Interviewer: The target is a DUF3572 family protein from Pseudomonadota, and the binder is an antibody Fv.
Target: MARPGKKPSALDREAAEAIALQGLTFLAEDAARMLRFLKLTGLELDEVRGRAGTPELSLAVLEHLAGDESLLLVFAASRGVAAESVSRAIALLDGAHL
Starting heavy and light chains: VH: EVQLQQSGAELVKPGASVKLSCKASGYTFTDYIIYWVKQRPGQGPEWIGEIVVARGITKFNEKFKSKATLTVDKSSSTAYIQLSSLTSEDSAVYYCSSYKTKDNYGGAIDYWGQGTTLTVSS VL: DVVMTQTPKFLLVSAGDRVTITCKASQSIDSLLAWYQQKPGQSPKLLIYYGSKRYTGVPDRFTGSGYGTDFTFTISAVQAEDLAVYFCQQSSARSVTFGGGTKLEIK

In silico complex, binder last:
């Protein structure tokens, strides 16, 4: 992190949730990606639909991507998103302190 | 080389319980989902349930929900199935098998144990 | 629950014959279907995953196709070593279901 002391704003959180939504649609585009996500989280598809847009689901999606480097790199390339922005988004949504 | 080594054959009486083991080697155990499958002679396999090793999350075929308990011991890389209230209907070969969570095989099972024969006899 | 209906249950063929086995799912499973070979006294062995992709080391004579509910497994030219039971498998977040199997005999 090159800029310590920067505080998150509502716009930063909105951007983090937008990345999470891109993550969810990326997983949904491939049946095998979605199956793997559902199995590892214990979620079912109707639960994912019912929790779309919640911080809990957003974090689950982002953490899933961050936990698999090759999947993360494919996501980043396909969506034009910097891979490090996923871990930044996790920190913003989780409220973790650095 | 990935291997799933299952415990030896069991001969048990009706009404008893049995615990079968499945020791994994040659891979990072927490990267896998362990499946348990029952197969009686001349019949297709039946999925009993699964356990996500990293988090301990389980799911079961409804038919086996009250019959089977699935656990893991991460320190020994061993998965267990406990079968309770045994009847002759539980006589079968039991397989553990695995699905690597980081491979995109669409839920296909790429590693199978050698099977454990369970015989329930009075 | 997804029901997998596999046909036929038994095939007797000559070496070199083309074999076709089908699995029909009671609801769409997209491409999340696998095919296995189980030789006598052995554990199942993965042949095809994701409907049509050959697993590592599987000979070219084994192929799979299909999407949604109707899936086909083909052996283009059967060899004596292909004597086995073959079965399909679907996986979903809720359940895993196998086809009933097809016993393949040569001669």
């Amino acid at each position: 992190m090159a800029r310590p002391g920067k505080k998150p704003s509502a716009l930063d959180r909105e951007a983090a949730e937008a990345i999470a939504l891109q993550g969810l649609t990326f997983l949904a585009e491939d049946a095998a990606r979605m199956l793997r996500f559902l199995k590892l989280t214990g979620l079912e598809l109707d639960e994912v639909r019912g929790r779309a847009g919640t911080p809990e689901l957003s974090l689950a999606v982002l953490e899933h991507l961050a936990g698999d480097e090759s999947l993360l790199l494919v996501f980043a390339a396909s969506r034009g998103v910097a891979a490090e922005s996923v871990s930044r988004a996790i920190a913003l949504l989780d409220g973790a302190h650095l | 080389e990935v291997q799933l080594q299952q415990s030896g054959a069991e001969l048990v009486k009706p009404g008893a319980s049995v615990k079968l083991s499945c020791k994994a080697s040659g891979y990072t155990f927490t990267d896998y989902i362990i499946y348990w499958v029952k197969q009686r002679p001349g019949q297709g396999p039946e999925w009993i349930g699964e356990i996500v090793v990293a988090r301990g999350i389980t799911k079961f075929n409804e038919k086996f929900k009250s019959k089977a308990t699935l656990t893991v011991d991460k320190s020994s890389s061993t998965a267990y199935i406990q079968l309770s209230s045994l009847t002759s209907e539980d006589s079968a070969v039991y397989y553990c098998s695995s699905y690597k969570t980081k491979d995109n095989y669409g839920g296909a099972i790429d590693y199978w144990g050698q099977g454990t024969t369970l015989t329930v006899s009075s | 629950d997804v029901v997998m209906t596999q046909t036929p249950k038994f095939l007797l063929v000559s070496a070199g014959d083309r074999v076709t086995i089908t699995c029909k799912a009671s609801q769409s499973i997209d491409s999340l279907l696998a095919w296995y070979q189980q030789k006598p006294g052995q554990s199942p062995k993965l042949l095809i995953y994701y409907g049509s992709k050959r697993y590592t080391g599987v000979p070219d004579r084994f192929t799979g196709s299909g999407y949604g509910t109707d899936f086909t497994f083909t052996i283009s030219a059967v060899q004596a070593e292909d004597l086995a039971v073959y079965f399909c498998q679907q996986s979903s977040a809720r359940s895993v279901t196998f086809g009933g199997g097809t016993k393949l005999e040569i001669k």
Residues are numbered straight along each chain as shown. The structures and binding effects discussed here are computed, and however plausible they look, nothing has been measured.

Interviewer: The starting design is our first reference. Real talk, is heavy-chain K59M bad news for binding?

Designer: Yes, predicted binding suffers, so the reference stays. K59 sits in CDR-H2, where it rests on the target's G42 and forms a salt bridge with the target's E44. M59 has no contact that can be read with confidence. Methionine carries no charge, so it can't replace that salt bridge, which probably explains the loss.

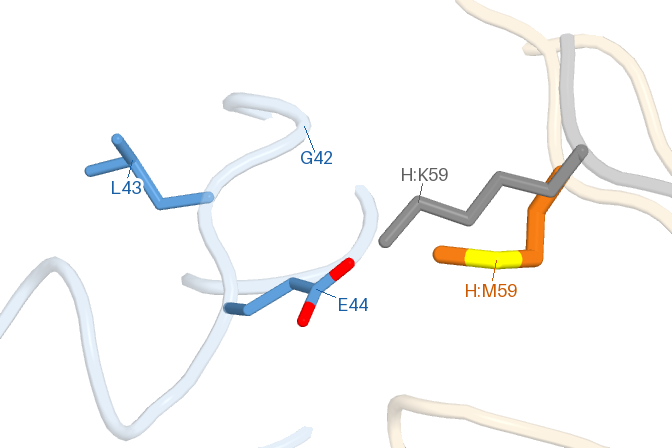
Heavy-chain K59M near the target's G42, L43 and E44, with the old side chain in gray, the new one in orange and the target in blue. Here and below, any dashes link polar atoms that lie close in one sampled model; a bond that most other predictions lack is treated as absent in the text.

Interviewer: Would heavy-chain I57V + light-chain V96A likely compromise the hold of the binder on the target?

Designer: Yes, the mutant is predicted to hold less well, and the reference is unchanged. I57, in CDR-H2, lies against the target's T41 and G42; V96, in CDR-L3, only grazes the target's K39. Neither replacement has a dependable modelled contact. Both swaps trim a greasy side chain, so lost contact area is a likely reason, but the pair can't be split.

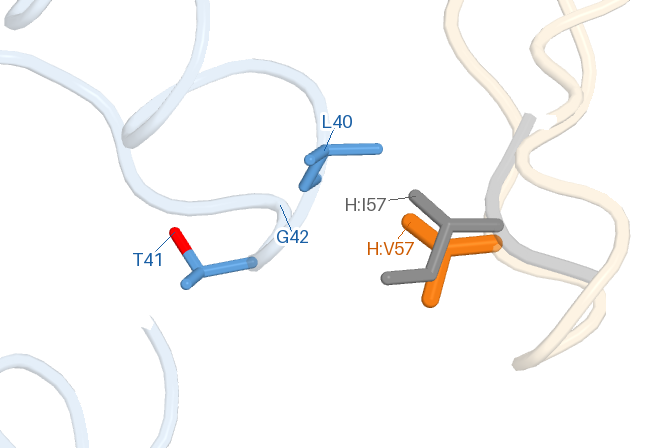
Heavy-chain I57V beside the target's L40, T41 and G42.

Interviewer: I hope you don't mind my asking, but does light-chain L32A + S91L reduce how well the binder holds onto the target?

Designer: Yes, the predicted hold is reduced, and the reference stays put. L32, in CDR-L1, covers the target's A31, A32 and L35. S91, in CDR-L3, makes only glancing contact with L35 and K39. Neither new side chain is placed reliably. Alanine is much smaller than leucine, so it may leave those helix residues less covered, though S91L could share the blame.

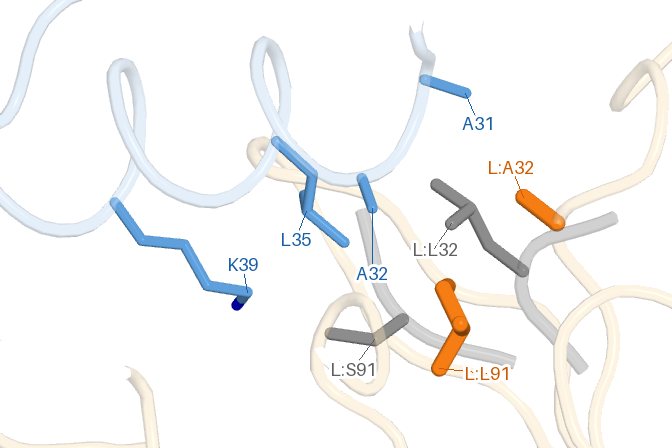
Light-chain L32A and S91L near the target's A31, A32, L35 and K39.

Interviewer: Can heavy-chain V52F + light-chain L32M be regarded as beneficial for engagement of the target?

Designer: No, it is predicted to be detrimental, so we keep the reference. V52, in CDR-H2, sits against the target's L40, and L32 again covers A31, A32 and L35. The model gives no trustworthy contact for F52 or M32. Phenylalanine is bulkier than valine and may not fit as well, but this mutant doesn't show which swap does the harm.

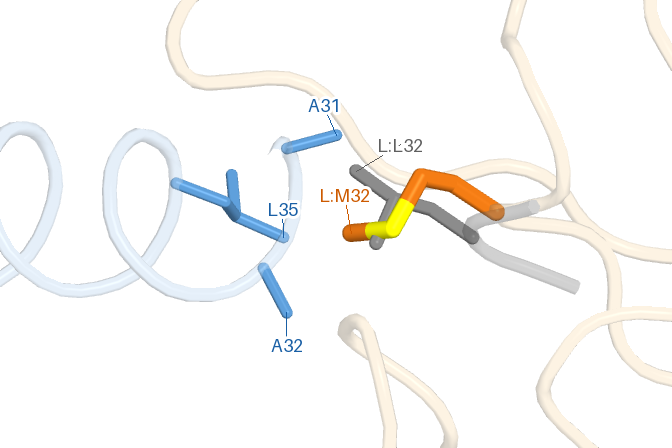
Light-chain L32M near the target's A31, A32 and L35.

Interviewer: Were the binder to carry light-chain S91D + A93S, how would it fare against the target relative to the reference?

Designer: Likely better, so this mutant becomes the reference. Both positions are in CDR-L3. S91 had only grazed the target's L35 and K39; D91 lies against L35 and forms a salt bridge with K39. S93 keeps A93's contact with the target's L38. A backbone hydrogen bond from light-chain S92 to K39 disappears. The new acid facing a lysine is the likeliest source of the gain, though the swaps came together.

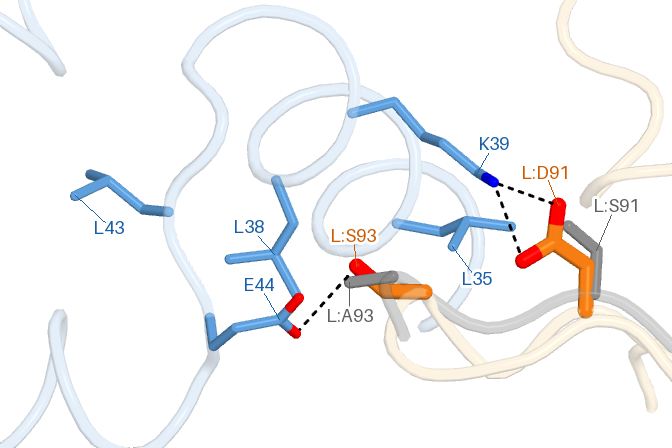
Light-chain S91D and A93S near the target's L35, L38, K39, L43 and E44.

Interviewer: With those two on board, what's heavy-chain R55K likely to do to binding?

Designer: Likely next to nothing; the two are predicted to be about equal, and the reference keeps R55. In CDR-H2, R55 hydrogen-bonds through its side chain to the backbone of the target's L40, and K55 does the same. Both side chains are long and positively charged, which probably makes them interchangeable here.

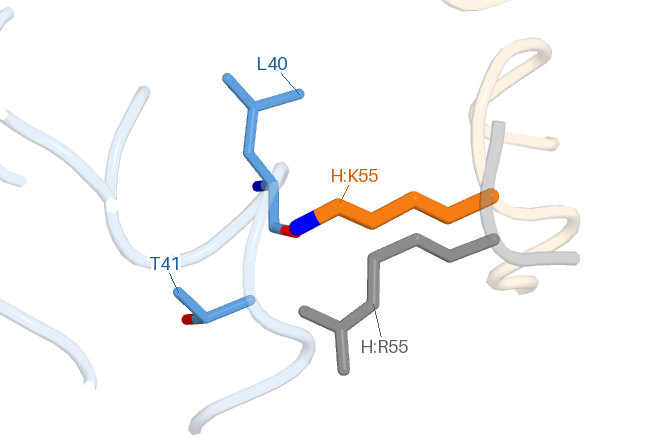
Heavy-chain R55K near the target's L40 and T41.

Interviewer: Real talk, is light-chain D91H + V96A bad news for binding?

Designer: Yes, very bad: predicted binding drops far below the reference, which stays. D91 had been resting on the target's L35 and bridging to K39, while V96 only skimmed K39. Neither H91 nor A96 has a contact we can rely on. Histidine lacks aspartate's negative charge, so losing the K39 salt bridge is a plausible cause, with V96A a possible contributor.

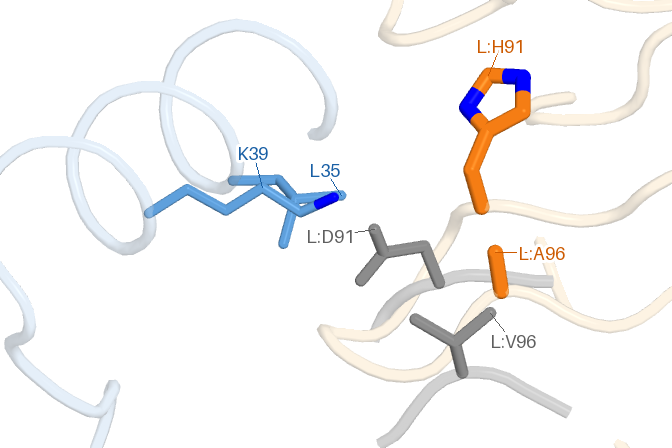
Light-chain D91H and V96A near the target's L35 and K39.

Interviewer: Would heavy-chain K102F + light-chain Y50W likely compromise the hold of the binder on the target?

Designer: Yes, the mutant is predicted to be worse, so the reference carries on. K102, in CDR-H3, skims the target's R36, and F102 does too. Y50, in CDR-L2, sits on the target's A32, and so does W50. The listed contacts hardly change, so they don't explain the result.

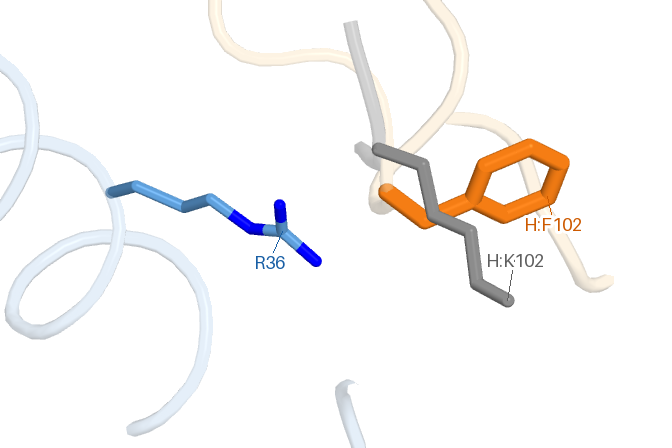
Heavy-chain K102F near the target's R36.

Interviewer: I hope you don't mind my asking, but does heavy-chain E50P reduce how well the binder holds onto the target?

Designer: Yes, and by a wide margin in the predictions; the reference stands. E50, in CDR-H2, touches the target's K39 and forms a salt bridge with it. P50 has no contact the model is sure of. Proline has no charge to offer a lysine, which likely accounts for much of the fall.

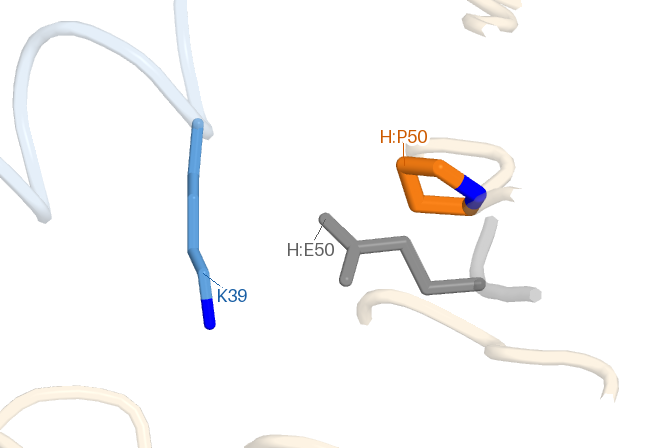
Heavy-chain E50P near the target's K39.

Interviewer: Can heavy-chain T58I + D110S be regarded as beneficial for engagement of the target?

Designer: Yes, it is predicted to be beneficial, and both swaps join the reference. Yet T58, in CDR-H2, and D110, in CDR-H3, have no steady contact with the target, and neither do I58 and S110. The contacts offer no explanation, and nothing tells us which swap matters.

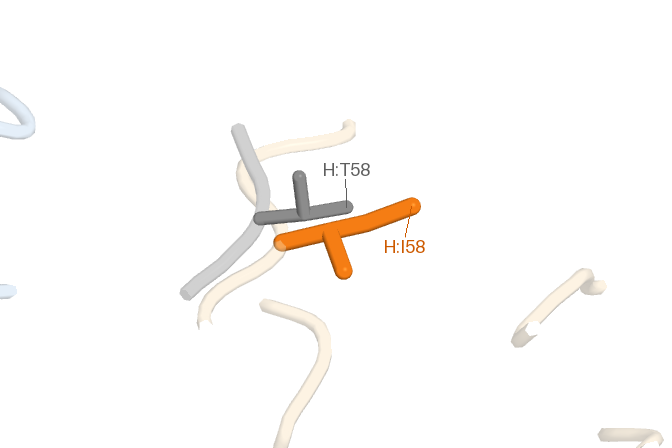
Heavy-chain T58I, with no target residue close enough to be drawn.

Interviewer: Were the binder to carry light-chain D91E, how would it fare against the target relative to the reference?

Designer: Likely on par, so the reference keeps D91. E91 still lies against the target's L35 and still bridges to K39. Small contacts shift elsewhere: heavy-chain Y35 and N104 gain hydrogen bonds, while light-chain S93 loses its contacts with L38 and E44. Both side chains are acids, which probably explains why either one serves.

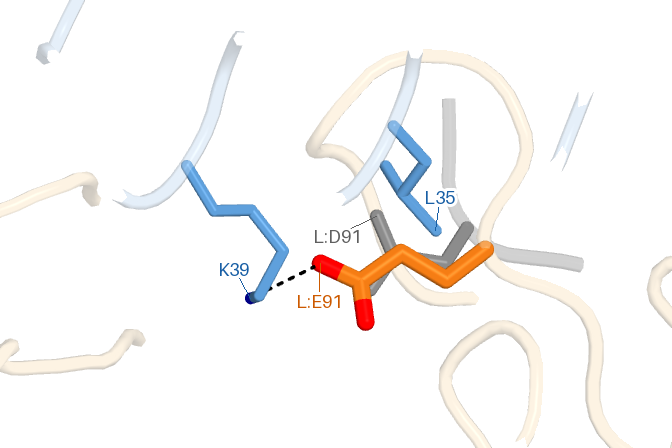
Light-chain D91E near the target's L35 and K39.

Interviewer: What's heavy-chain Y35Q + light-chain S93T likely to do to binding?

Designer: Likely diminish it, so the reference holds. Y35, in CDR-H1, just brushes the target's K39, as does Q35. T93 keeps S93's contact with L38 and its hydrogen bond to E44, and adds contact with L35 and K39. Meanwhile, light-chain D91 no longer rests on L35. Extra contact at position 93 doesn't bring a predicted gain, and the contacts don't clearly say why.

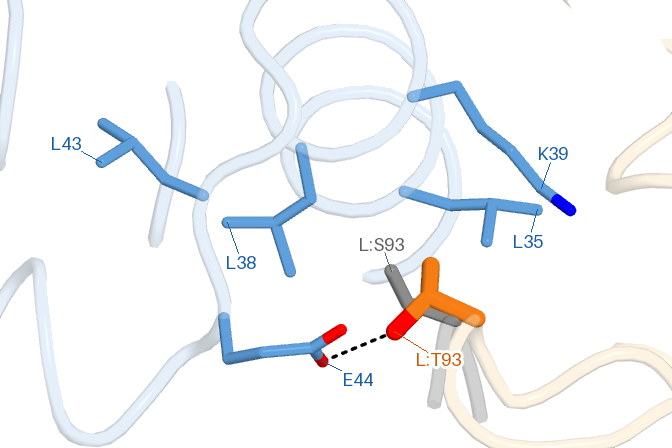
Light-chain S93T near the target's L35, L38, K39, L43 and E44.

Interviewer: Real talk, is light-chain Y50H + D91W bad news for binding?

Designer: Yes, predicted binding falls a long way, and the reference is kept. Y50 gives up its contact with the target's A32, D91 its contact with L35 and its salt bridge with K39, and neither newcomer is placed with confidence. Tryptophan is large and uncharged, so it can't pair with K39 as an acid does. That likely hurts, though Y50H may hurt too.

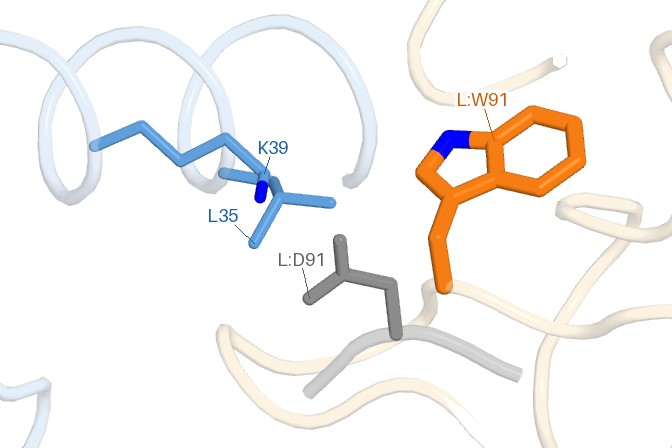
Light-chain D91W near the target's L35 and K39.

Interviewer: Would heavy-chain Y99D likely compromise the hold of the binder on the target?

Designer: Unlikely; the hold is predicted to tighten, and D99 enters the reference. In CDR-H3, Y99 only skimmed the target's K39, whereas D99 forms a salt bridge with the target's R36. Heavy-chain I33 and V52 now also touch L40, and K100 gains a backbone hydrogen bond to R36. Light-chain S93 loses its contacts with L38 and E44. An acid meeting an arginine is the probable reason, and here the swap stands alone.

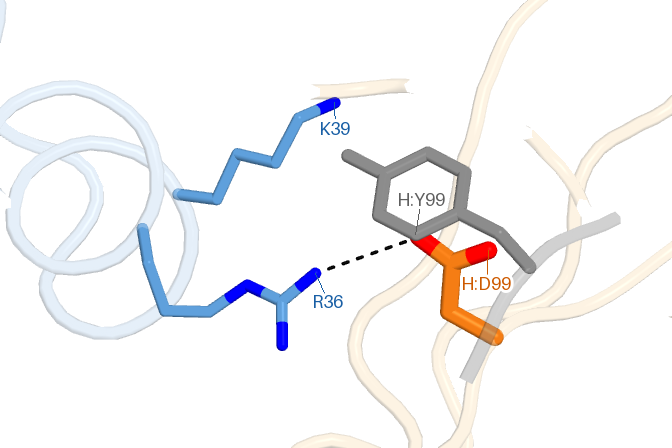
Heavy-chain Y99D near the target's R36 and K39.

Interviewer: I hope you don't mind my asking, but does heavy-chain I33P + N104Y reduce how well the binder holds onto the target?

Designer: Yes, the predicted hold is much reduced, so the reference remains. I33, in CDR-H1, sits on the target's K39 and L40; P33 only grazes them. N104, in CDR-H3, touches A32 and R36 and hydrogen-bonds to the backbone of A32. Y104 turns up against R33 and L71 instead, without that bond. Tyrosine is much larger than asparagine and may not fit the same spot, but the two swaps can't be separated.

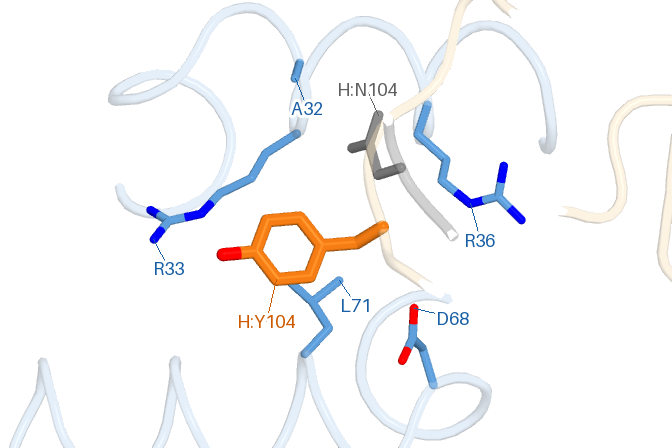
Heavy-chain N104Y near the target's A32, R33, R36, D68 and L71.

Interviewer: Can heavy-chain D99Y + N104Q be regarded as beneficial for engagement of the target?

Designer: No, it is predicted to be strongly detrimental, and the reference stays. Y99 loses the salt bridge with the target's R36 and goes back to skimming K39. Q104 merely grazes A32, R33 and R36, without N104's hydrogen bond. Removing the acid beside R36 likely costs binding, and the longer side chain at 104 may add to it.

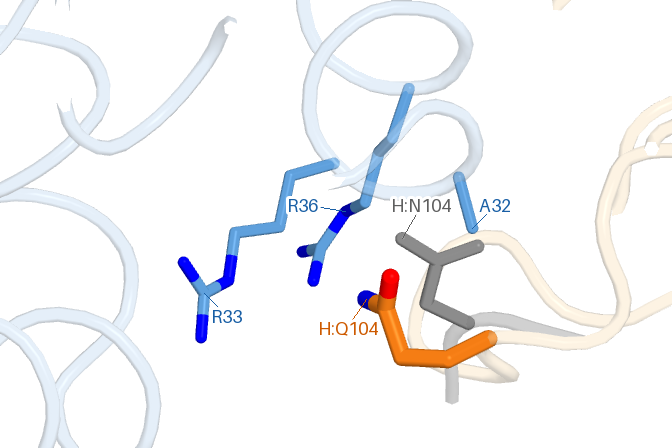
Heavy-chain N104Q near the target's A32, R33 and R36.

Interviewer: Were the binder to carry heavy-chain N104D alone, how would it fare against the target relative to the reference?

Designer: Likely worse, so N104 stays. D104 only brushes the target's A32, and the hydrogen bond to A32's backbone is gone. Heavy-chain K100 also loses its backbone hydrogen bond to R36, and light-chain L32 its contact with L35. Aspartate is close to asparagine in size but swaps the neutral amide for a charge, so the amide itself probably matters.

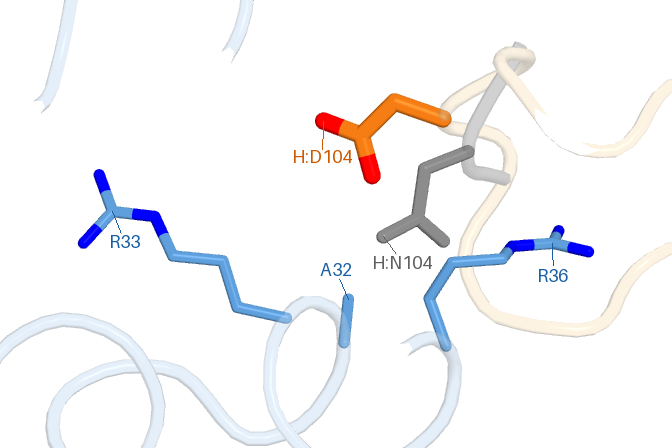
Heavy-chain N104D near the target's A32, R33 and R36.

Interviewer: So which design stands as the overall best?

Designer: The reference carrying light-chain S91D + A93S and heavy-chain T58I + D110S + Y99D. It is predicted to bind far better than the start, with moderate confidence in its modelled interface.
Final heavy and light chains: VH: EVQLQQSGAELVKPGASVKLSCKASGYTFTDYIIYWVKQRPGQGPEWIGEIVVARGIIKFNEKFKSKATLTVDKSSSTAYIQLSSLTSEDSAVYYCSSDKTKDNYGGAISYWGQGTTLTVSS VL: DVVMTQTPKFLLVSAGDRVTITCKASQSIDSLLAWYQQKPGQSPKLLIYYGSKRYTGVPDRFTGSGYGTDFTFTISAVQAEDLAVYFCQQDSSRSVTFGGGTKLEIK

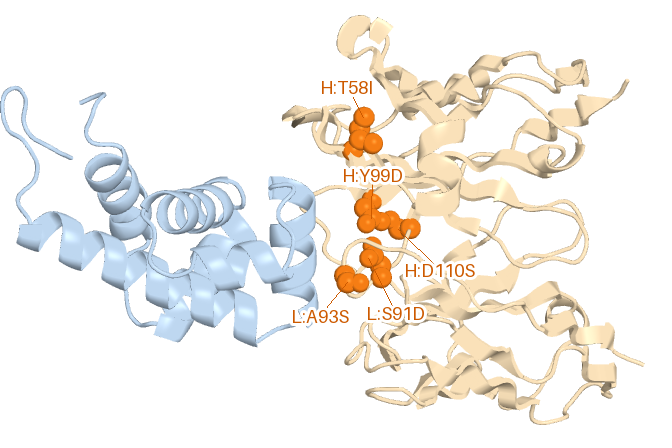
The whole final complex, with the target in pale blue, the binder in pale orange and the side chains that differ from the start as orange spheres.

Interviewer: What does this target want from a binder?

Designer: The predictions favor matching its charges first. The target's K39 and R36 call for acids: heavy-chain E50 and light-chain D91 at K39, where glutamate serves about as well at 91, and heavy-chain D99 at R36. The target's E44 calls for a base, supplied by heavy-chain K59 and light-chain R94. Avoid uncharged replacements at heavy-chain 50 and 59; at light-chain 91, histidine and tryptophan also look poor, though each was tried alongside another swap.

Next come the greasy contacts. Heavy-chain I33, V52 and I57 line up along K39 to G42, and light-chain L32 covers A31, A32 and L35. Every swap tried at these four is predicted to do worse, but always in company, so keeping them is the cautious choice. Light-chain Y50, resting on A32, deserves the same caution.

Heavy-chain 104 wants asparagine: aspartate alone is predicted to weaken binding, and tyrosine and glutamine fared badly in pairs. Heavy-chain 55 needs a long, positively charged side chain, arginine or lysine. And keep some humility about heavy-chain T58I + D110S, a predicted gain that the contacts can't explain.